# A nanobody against an unannotated bacterial protein

The starting design was a 122-residue nanobody with no dependable modelled position on its target, an unannotated bacterial protein or possibly one domain of it.

Target: MSELDITVKDVSGAQRQEVTVPGNAAALKIIAALVNQMNLPVNSPDNTPMSYKFHHEETGRQIKDEMTLLEAGVSNGDSLRLVPEIVAG

Starting nanobody: QVQLAESGGGLVQAGGSLRLSCAASGRTSRITEMGWFRQAPGKERDFVAGIIISSGSTYYADSVKGRFTITRDNYKNTLYLQMDSLKPEDTAVYYCKGLPAFPLPDVYIYVWGQGTLVTVSS

A model of the two together, with the target as the first chain:
């Protein structure tokens, strides 16, 4: 089983949750599940839609939505930050 | 929102007993699997015991078999770990782990509690 034990943080780092996720699922699917599970806002305070991206703290890189976490080089114990992005209109 | 909260940790003499609790709250009405893990200082997080909610099937690490018992209170949505005949090597932070149902069938994400410390003195 290609499971990964990671810490997921919100953009500020103040909210964090330890989770185990499938390392061979696309990042987009994992992000969608985490946004729902952590009840993260999907609109900015001015009602602009947002999407979330994983930022891999250990490498400083953003993970592309279509990549798996294993493909992106995520290891057990790593931290991923969910960073909101404004959806371009 | 899924939250797991462990309690019941503390200091106990070798040979003693403790019961740990893991209360599940929030949108947790459908938890399919739960379990206990532990991490001693400087060591990796190790499996202790698990339960499949639908079947009631339980599983134990060899190091705790016969001494620890995992149970669940379906009414309270609470997982317990009864720890008997405790040894100093059982000293660790104990974590509860759960698998909530997700709307995405191909994605399984396990949630961890923040842990409860168990110290077993000789």
């Amino acid at each position: 089983m290609s499971e990964l034990d990671i810490t997921v943080k919100d953009v500020s780092g103040a909210q964090r949750q330890e989770v185990t996720v499938p390392g061979n699922a696309a990042a987009l699917k994992i992000i969608a599940a985490l946004v729902n599970q952590m009840n993260l806002p999907v609109n900015s305070p001015d009602n602009t839609p947002m999407s979330y991206k994983f930022h891999h703290e250990e490498t400083g890189r953003q993970i592309k939505d279509e990549m798996t976490l294993l493909e992106a080089g995520v290891s057990n114990g790593d931290s991923l930050r969910l960073v909101p992005e404004i959806v371009a209109g | 929102q899924v939250q797991l909260a462990e309690s019941g940790g503390g200091l106990v003499q070798a040979g003693g007993s403790l019961r740990l609790s893991c209360a599940a709250s929030g949108r947790t009405s459908r938890i399919t699997e739960m379990g206990w893990f532990r991490q001693a200082p400087g060591k990796e997080r190790d499996f202790v015991a698990g339960i499949i909610i639908s079947s009631g099937s339980t599983y134990y690490a060899d190091s705790v078999k016969g001494r620890f018992t995992i149970t669940r209170d379906n009414y309270k949505n609470t997982l317990y770990l009864q720890m008997d005949s405790l040894k100093p090597e059982d000293t660790a932070v104990y974590y509860c782990k759960g698998l909530p149902a997700f709307p995405l069938p191909d994605v399984y994400i396990y949630v961890w509690g923040q842990g409860t410390l168990v110290t077993v003195s000789s």

Nothing was measured in a lab; the structures and outcomes were all computed. Residues are numbered sequentially along each chain, not by an antibody scheme. Each candidate was built on the running best and compared with it.

## The binder's CDR3 loop and the target's helix

The first candidate changed isoleucine 109 to serine, which made for a worse predicted binder. Neither version settled on the target, so no contact explained the difference.

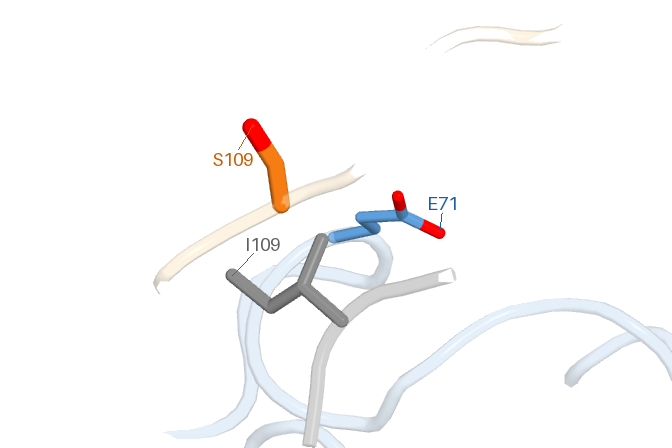
Isoleucine 109 to serine near target Glu71, with the old binder laid onto the new pose, the old side chain gray, the new one orange and target residues blue. In every panel, a dashed line is a polar contact in that particular model; only those that persist from model to model count as bonds in the text.

With phenylalanine 102 to tyrosine and proline 105 to valine, binding was expected to increase. A defined pose appeared: binder Tyr102 lay against Ala33 and Gln37 of the target's helix and hydrogen-bonded to Gln37, while binder Val105 covered target Ala32 and Ala33. Alanines leave room for nonpolar groups to approach a helix closely, though neither replacement could be credited alone. This became the running best.

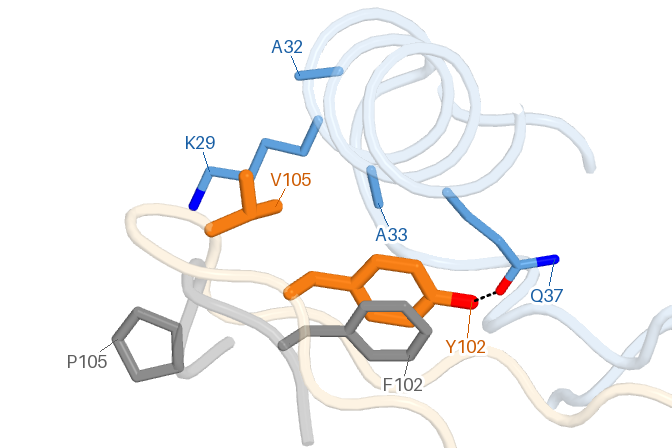
Phenylalanine 102 to tyrosine and proline 105 to valine, with target Lys29, Ala32, Ala33 and Gln37.

Carrying proline 103 to glycine and valine 107 to glycine, the next candidate was predicted to fall far short of the running best. Binder Pro103 had grazed target Asn36, and binder Val107 had rested on target Lys29. The pose now became uncertain, perhaps because two glycines removed surface and loosened the loop.

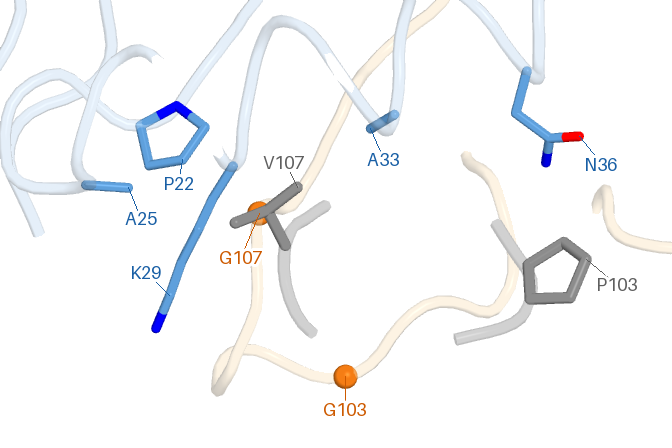
Proline 103 and valine 107 to glycine, with target Pro22, Ala25, Lys29, Ala33 and Asn36.

For this binder, tyrosine 110 to aspartate greatly hindered predicted binding. Binder Tyr110 had leaned on target Thr20 and shared a backbone hydrogen bond with it; the variant had no reliable placement. Losing the ring and adding a negative charge near target Glu3 may both have mattered.

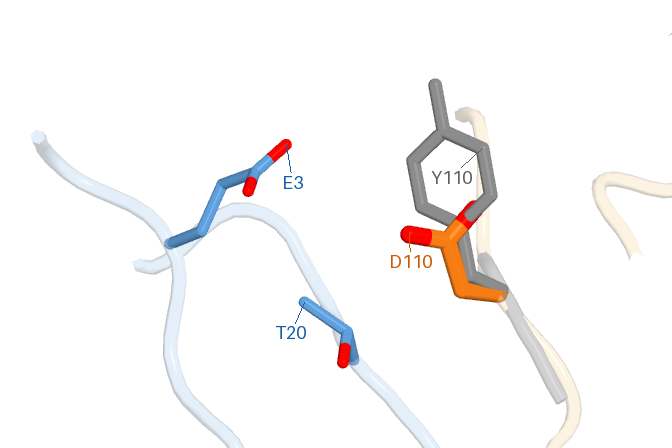
Tyrosine 110 to aspartate, with target Glu3 and Thr20.

Valine 107 to aspartate made for a far worse modelled binder. The valine's contact with target Lys29 gave way to an unresolved pose. A nearby lysine does not guarantee a salt bridge, and the short, charged aspartate may have been a poor partner for its nonpolar stem.

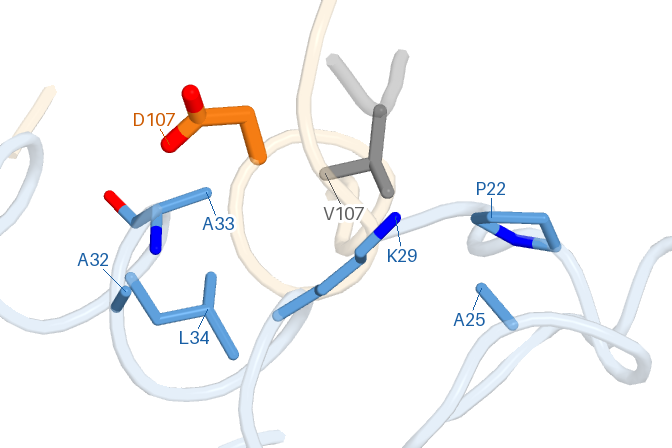
Valine 107 to aspartate, laid onto the earlier design's pose, with target Pro22, Ala25, Lys29, Ala32, Ala33 and Leu34.

## The target's strand and the hydrophobic patch beside it

With isoleucine 109 to leucine and tyrosine 110 to methionine, binding was expected to drop sharply. Binder Ile109 had nestled among target Val19, Val21, Ile30 and Leu34, between strand and helix, while binder Tyr110 held target Thr20. The candidate no longer docked convincingly although both new residues were hydrophobic. Shape may have mattered, but the two effects could not be separated.

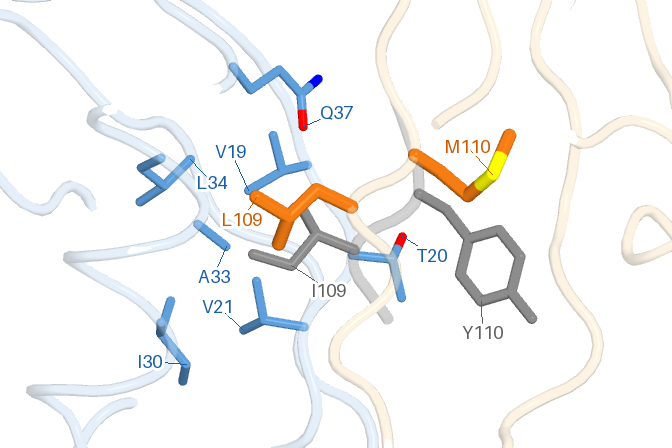
Isoleucine 109 to leucine and tyrosine 110 to methionine, with target Val19, Thr20, Val21, Ile30, Ala33, Leu34 and Gln37.

With valine 111 to leucine included, the binder was predicted to outbind the running best, and it took over that role. Both side chains touched target Gln17, but the longer leucine seemed to reseat its neighbours. Binder Trp112 gained a backbone hydrogen bond to target Gln17, and binder Pro100 met target Gln37. In exchange, hydrogen bonds from binder Gln1 and Tyr102 to target Gln37, and from binder Val2 to target Gln17, were lost.

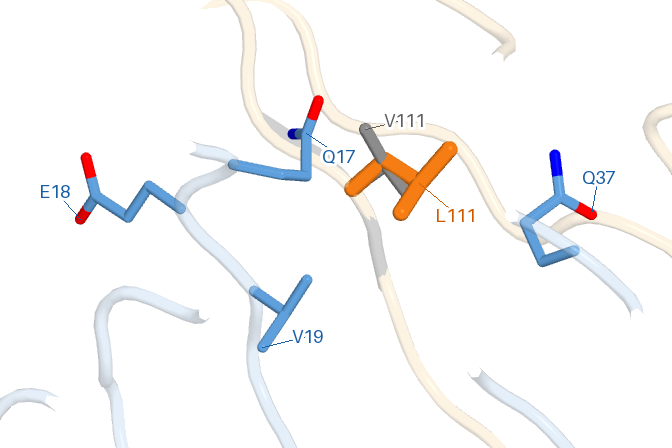
Valine 111 to leucine, with target Gln17, Glu18, Val19 and Gln37.

On this new background, tyrosine 110 to aspartate severely hindered predicted binding. The tyrosine's backbone bond to target Thr20 disappeared along with any clear pose. Aspartate can make the same backbone bond, so the cause probably lay in its side chain.

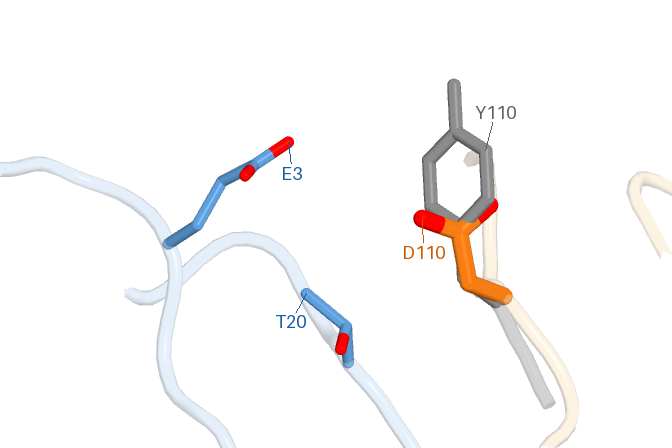
Tyrosine 110 to aspartate, with target Glu3 and Thr20.

Leucine 111 to serine made for a much poorer predicted binder. The leucine had lain along target Gln17, whereas the serine variant found no settled position. Valine and leucine had both supported docking, suggesting a need for nonpolar bulk here.

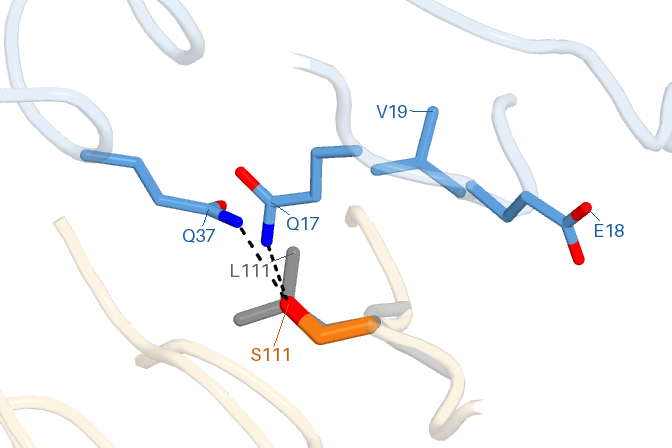
Leucine 111 to serine, with target Gln17, Glu18, Val19 and Gln37.

After isoleucine 109 to tyrosine, binding was expected to decrease steeply. The tyrosine kept target Val21 and Leu34 but abandoned Val19 and Ile30, reaching instead to Ala33 and hydrogen-bonding to Gln37. Binder Tyr102 also regained its bond to target Gln37. The ring probably fitted the hydrophobic patch poorly, and the new hydrogen bonds did not compensate.

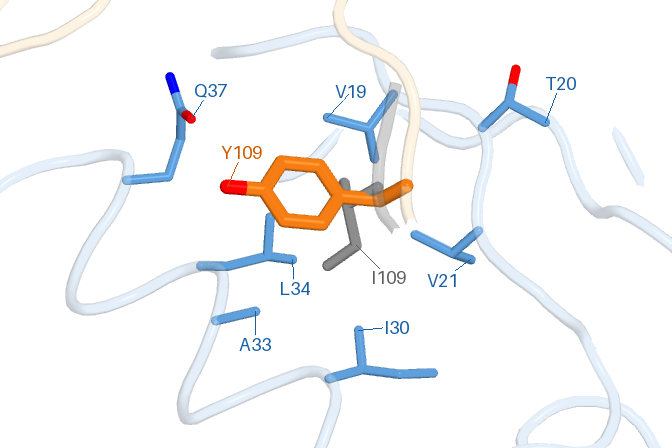
Isoleucine 109 to tyrosine, with target Val19, Thr20, Val21, Ile30, Ala33, Leu34 and Gln37.

With tyrosine 110 to leucine, the binder was predicted to trail the running best by a wide margin. Its placement became unreliable, taking with it the backbone link to target Thr20. Hydrophobicity alone apparently could not stand in for the tyrosine.

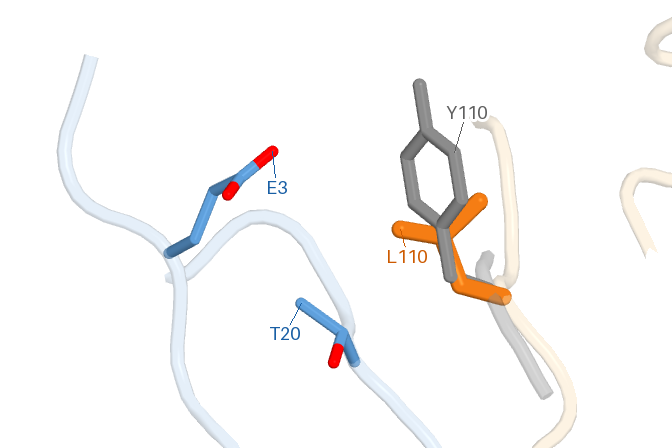
Tyrosine 110 to leucine, with target Glu3 and Thr20.

Tyrosine 110 to asparagine also greatly hindered modelled binding, and the pairing with target Thr20 was again lost with the pose. Asparagine resembles aspartate but is neutral, so charge repulsion could not explain every loss at this position.

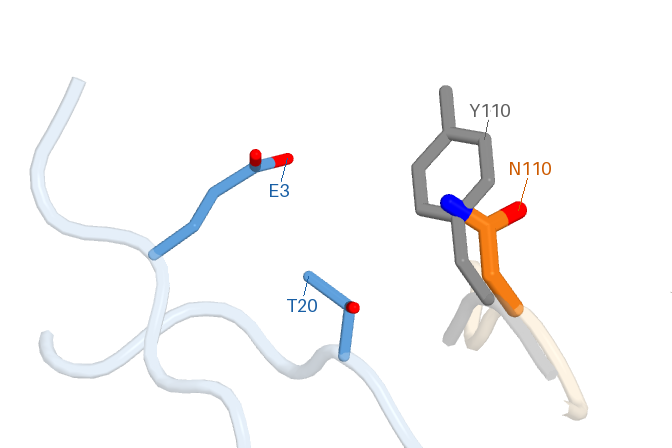
Tyrosine 110 to asparagine, with target Glu3 and Thr20.

## The base of CDR3, CDR1 and the end of the helix

Leucine 99 to arginine with proline 100 to valine made for a better predicted binder, which became the running best. Position 99 made no lasting target contact before or after, and the valine gave up the proline's contact with target Gln37. The gains lay elsewhere: binder Val2, through its backbone, and Tyr102 hydrogen-bonded to target Gln37, and binder Arg30 to target Asn36. Among the losses were binder Asp106's salt bridge with target Lys29 and binder Ile109's contact with target Ile30. The pair may have acted indirectly, by repositioning the loop.

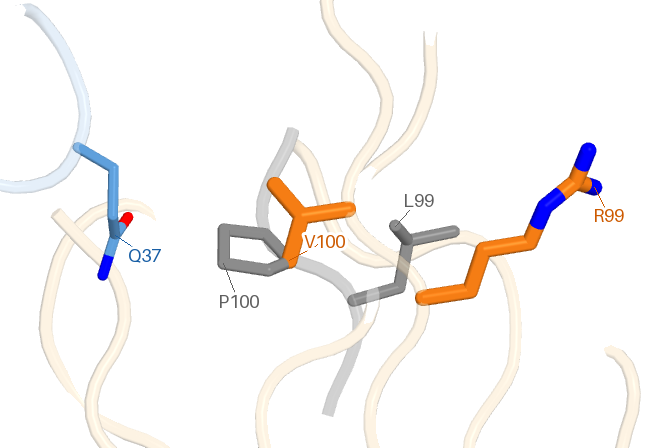
Leucine 99 to arginine and proline 100 to valine, with target Gln37.

With arginine 30 to tyrosine and tyrosine 102 to isoleucine, binding was expected to decrease. Binder Tyr30 only brushed target Asn36, where the arginine had made a hydrogen bond. Binder Ile102 still lay on the helix but could not hydrogen-bond to target Gln37. Binder Ile109 also slipped off target Val19 and Leu34, and the return of the Asp106 salt bridge to target Lys29 did not offset these changes.

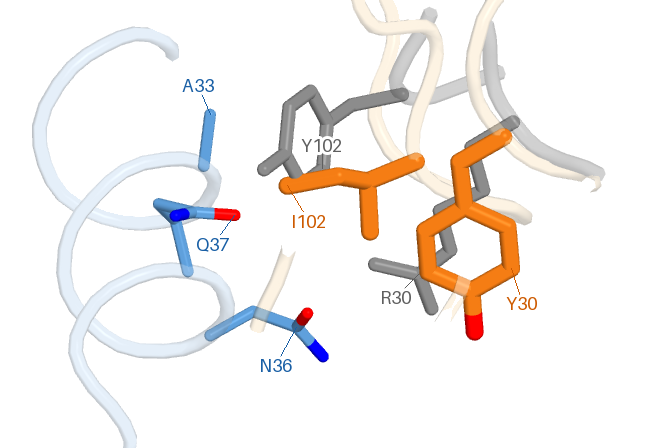
Arginine 30 to tyrosine and tyrosine 102 to isoleucine, with target Ala33, Asn36 and Gln37.

With arginine 30 to threonine alone, the binder was predicted to track the running best closely, and the replacement was not kept. The shorter side chain no longer reached target Asn36, so that hydrogen bond appeared dispensable.

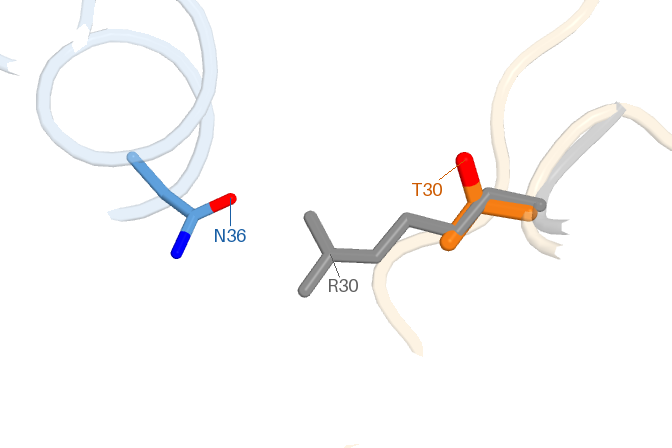
Arginine 30 to threonine, with target Asn36.

Arginine 27 to tyrosine with tyrosine 102 to phenylalanine was about neutral for predicted binding, and neither was carried forward. Binder position 27 lost a faint contact with target Asn36. Binder Phe102 covered target Ala33, Asn36 and Gln37 without a hydrogen bond, suggesting that the ring mattered more than its hydroxyl in this setting.

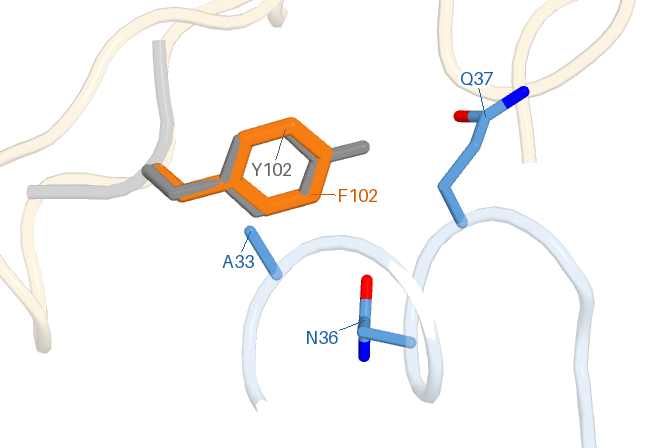
Tyrosine 102 to phenylalanine, with target Ala33, Asn36 and Gln37.

Arginine 27 to asparagine made for an essentially unchanged binder in the prediction and was set aside. The marginal contact with target Asn36 vanished, consistent with this position lying at the rim of the interface.

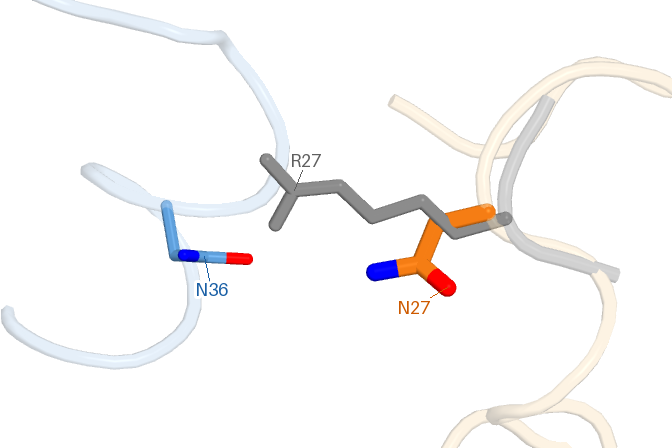
Arginine 27 to asparagine, with target Asn36.

## CDR3 along the helix and strand

With valine 107 to glutamate, binding was expected to stay level, so the running best stood. The glutamate kept the contact with target Lys29 and added Ala25, while binder Ile109 traded target Val19, Ala33 and Leu34 for Gln37. Glutamate's longer stem may pack better than aspartate's, although the two were tried on different backgrounds.

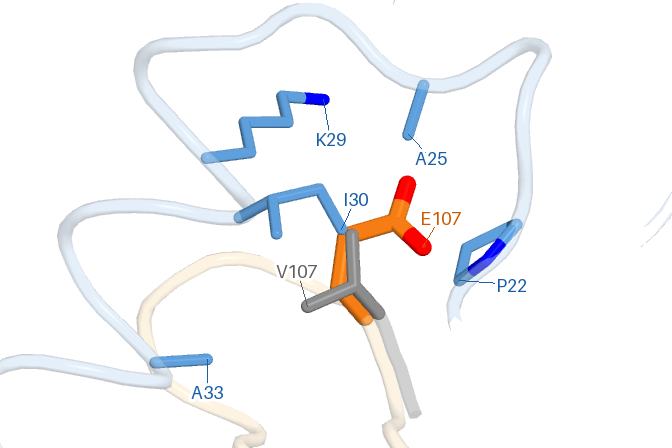
Valine 107 to glutamate, with target Pro22, Ala25, Lys29, Ile30 and Ala33.

With tyrosine 110 to aspartate now included, the binder was predicted to outbind the running best, and the replacement was kept. Binder Asp110 retained both the backbone bond and the packing with target Thr20, despite lying near the like-charged target Glu3. Binder Arg99 formed a salt bridge with that glutamate, and binder Trp112 gained backbone hydrogen bonds to target Gln17 and Glu18. Arg99, absent when this replacement lost twice before, plausibly buffered the two negative charges, though it had arrived together with Val100.

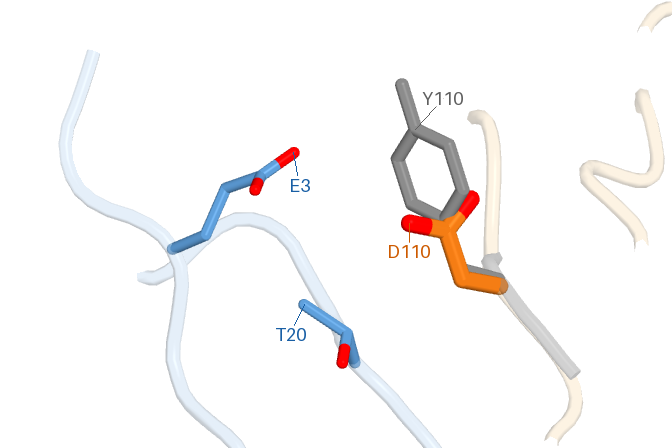
Tyrosine 110 to aspartate, with target Glu3 and Thr20.

## What the target wants from a binder

The overall best carried Arg99, Val100, Tyr102, Val105, Asp110 and Leu111. It had a confidently modelled interface and was predicted to bind far better than the start.

Final nanobody: QVQLAESGGGLVQAGGSLRLSCAASGRTSRITEMGWFRQAPGKERDFVAGIIISSGSTYYADSVKGRFTITRDNYKNTLYLQMDSLKPEDTAVYYCKGRVAYPLVDVYIDLWGQGTLVTVSS

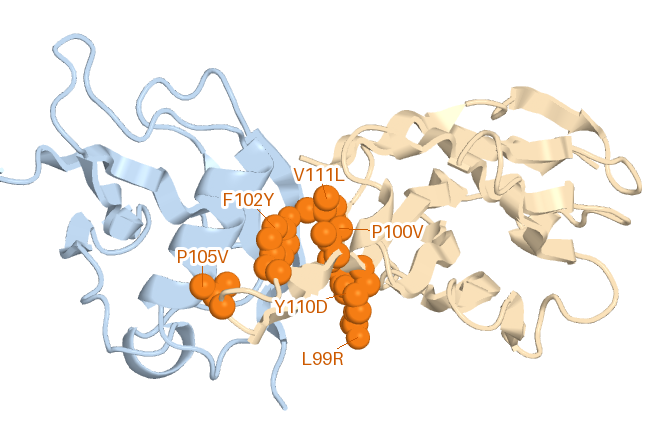
The final complex, with the target pale blue, the binder pale orange and side chains that differ from the start as orange spheres.

The predictions favored a CDR3 that spanned the target's strand and helix. Along the strand, binder residues 110 and 112 made backbone bonds to target Thr20, Glu18 and Gln17, and position 111 needed a nonpolar side chain, preferably leucine. Isoleucine suited binder position 109, against target Val19, Val21 and Leu34. On the helix side, the predictions favored an aromatic ring at binder 102 over target Ala33 and Gln37, with valines at binder 105 and 107 against target Lys29 and Pro22. Glutamate was tolerated at 107, and the arginines at binder 27 and 30 appeared replaceable.

The predictions disfavored serine or tyrosine at binder 109, serine at 111, aspartate at 107 and paired glycines at 103 and 107. Position 110 depended on its surroundings: tyrosine beat every alternative tried before Arg99 and Val100 arrived, and aspartate was favored only once an arginine was available to pair with target Glu3.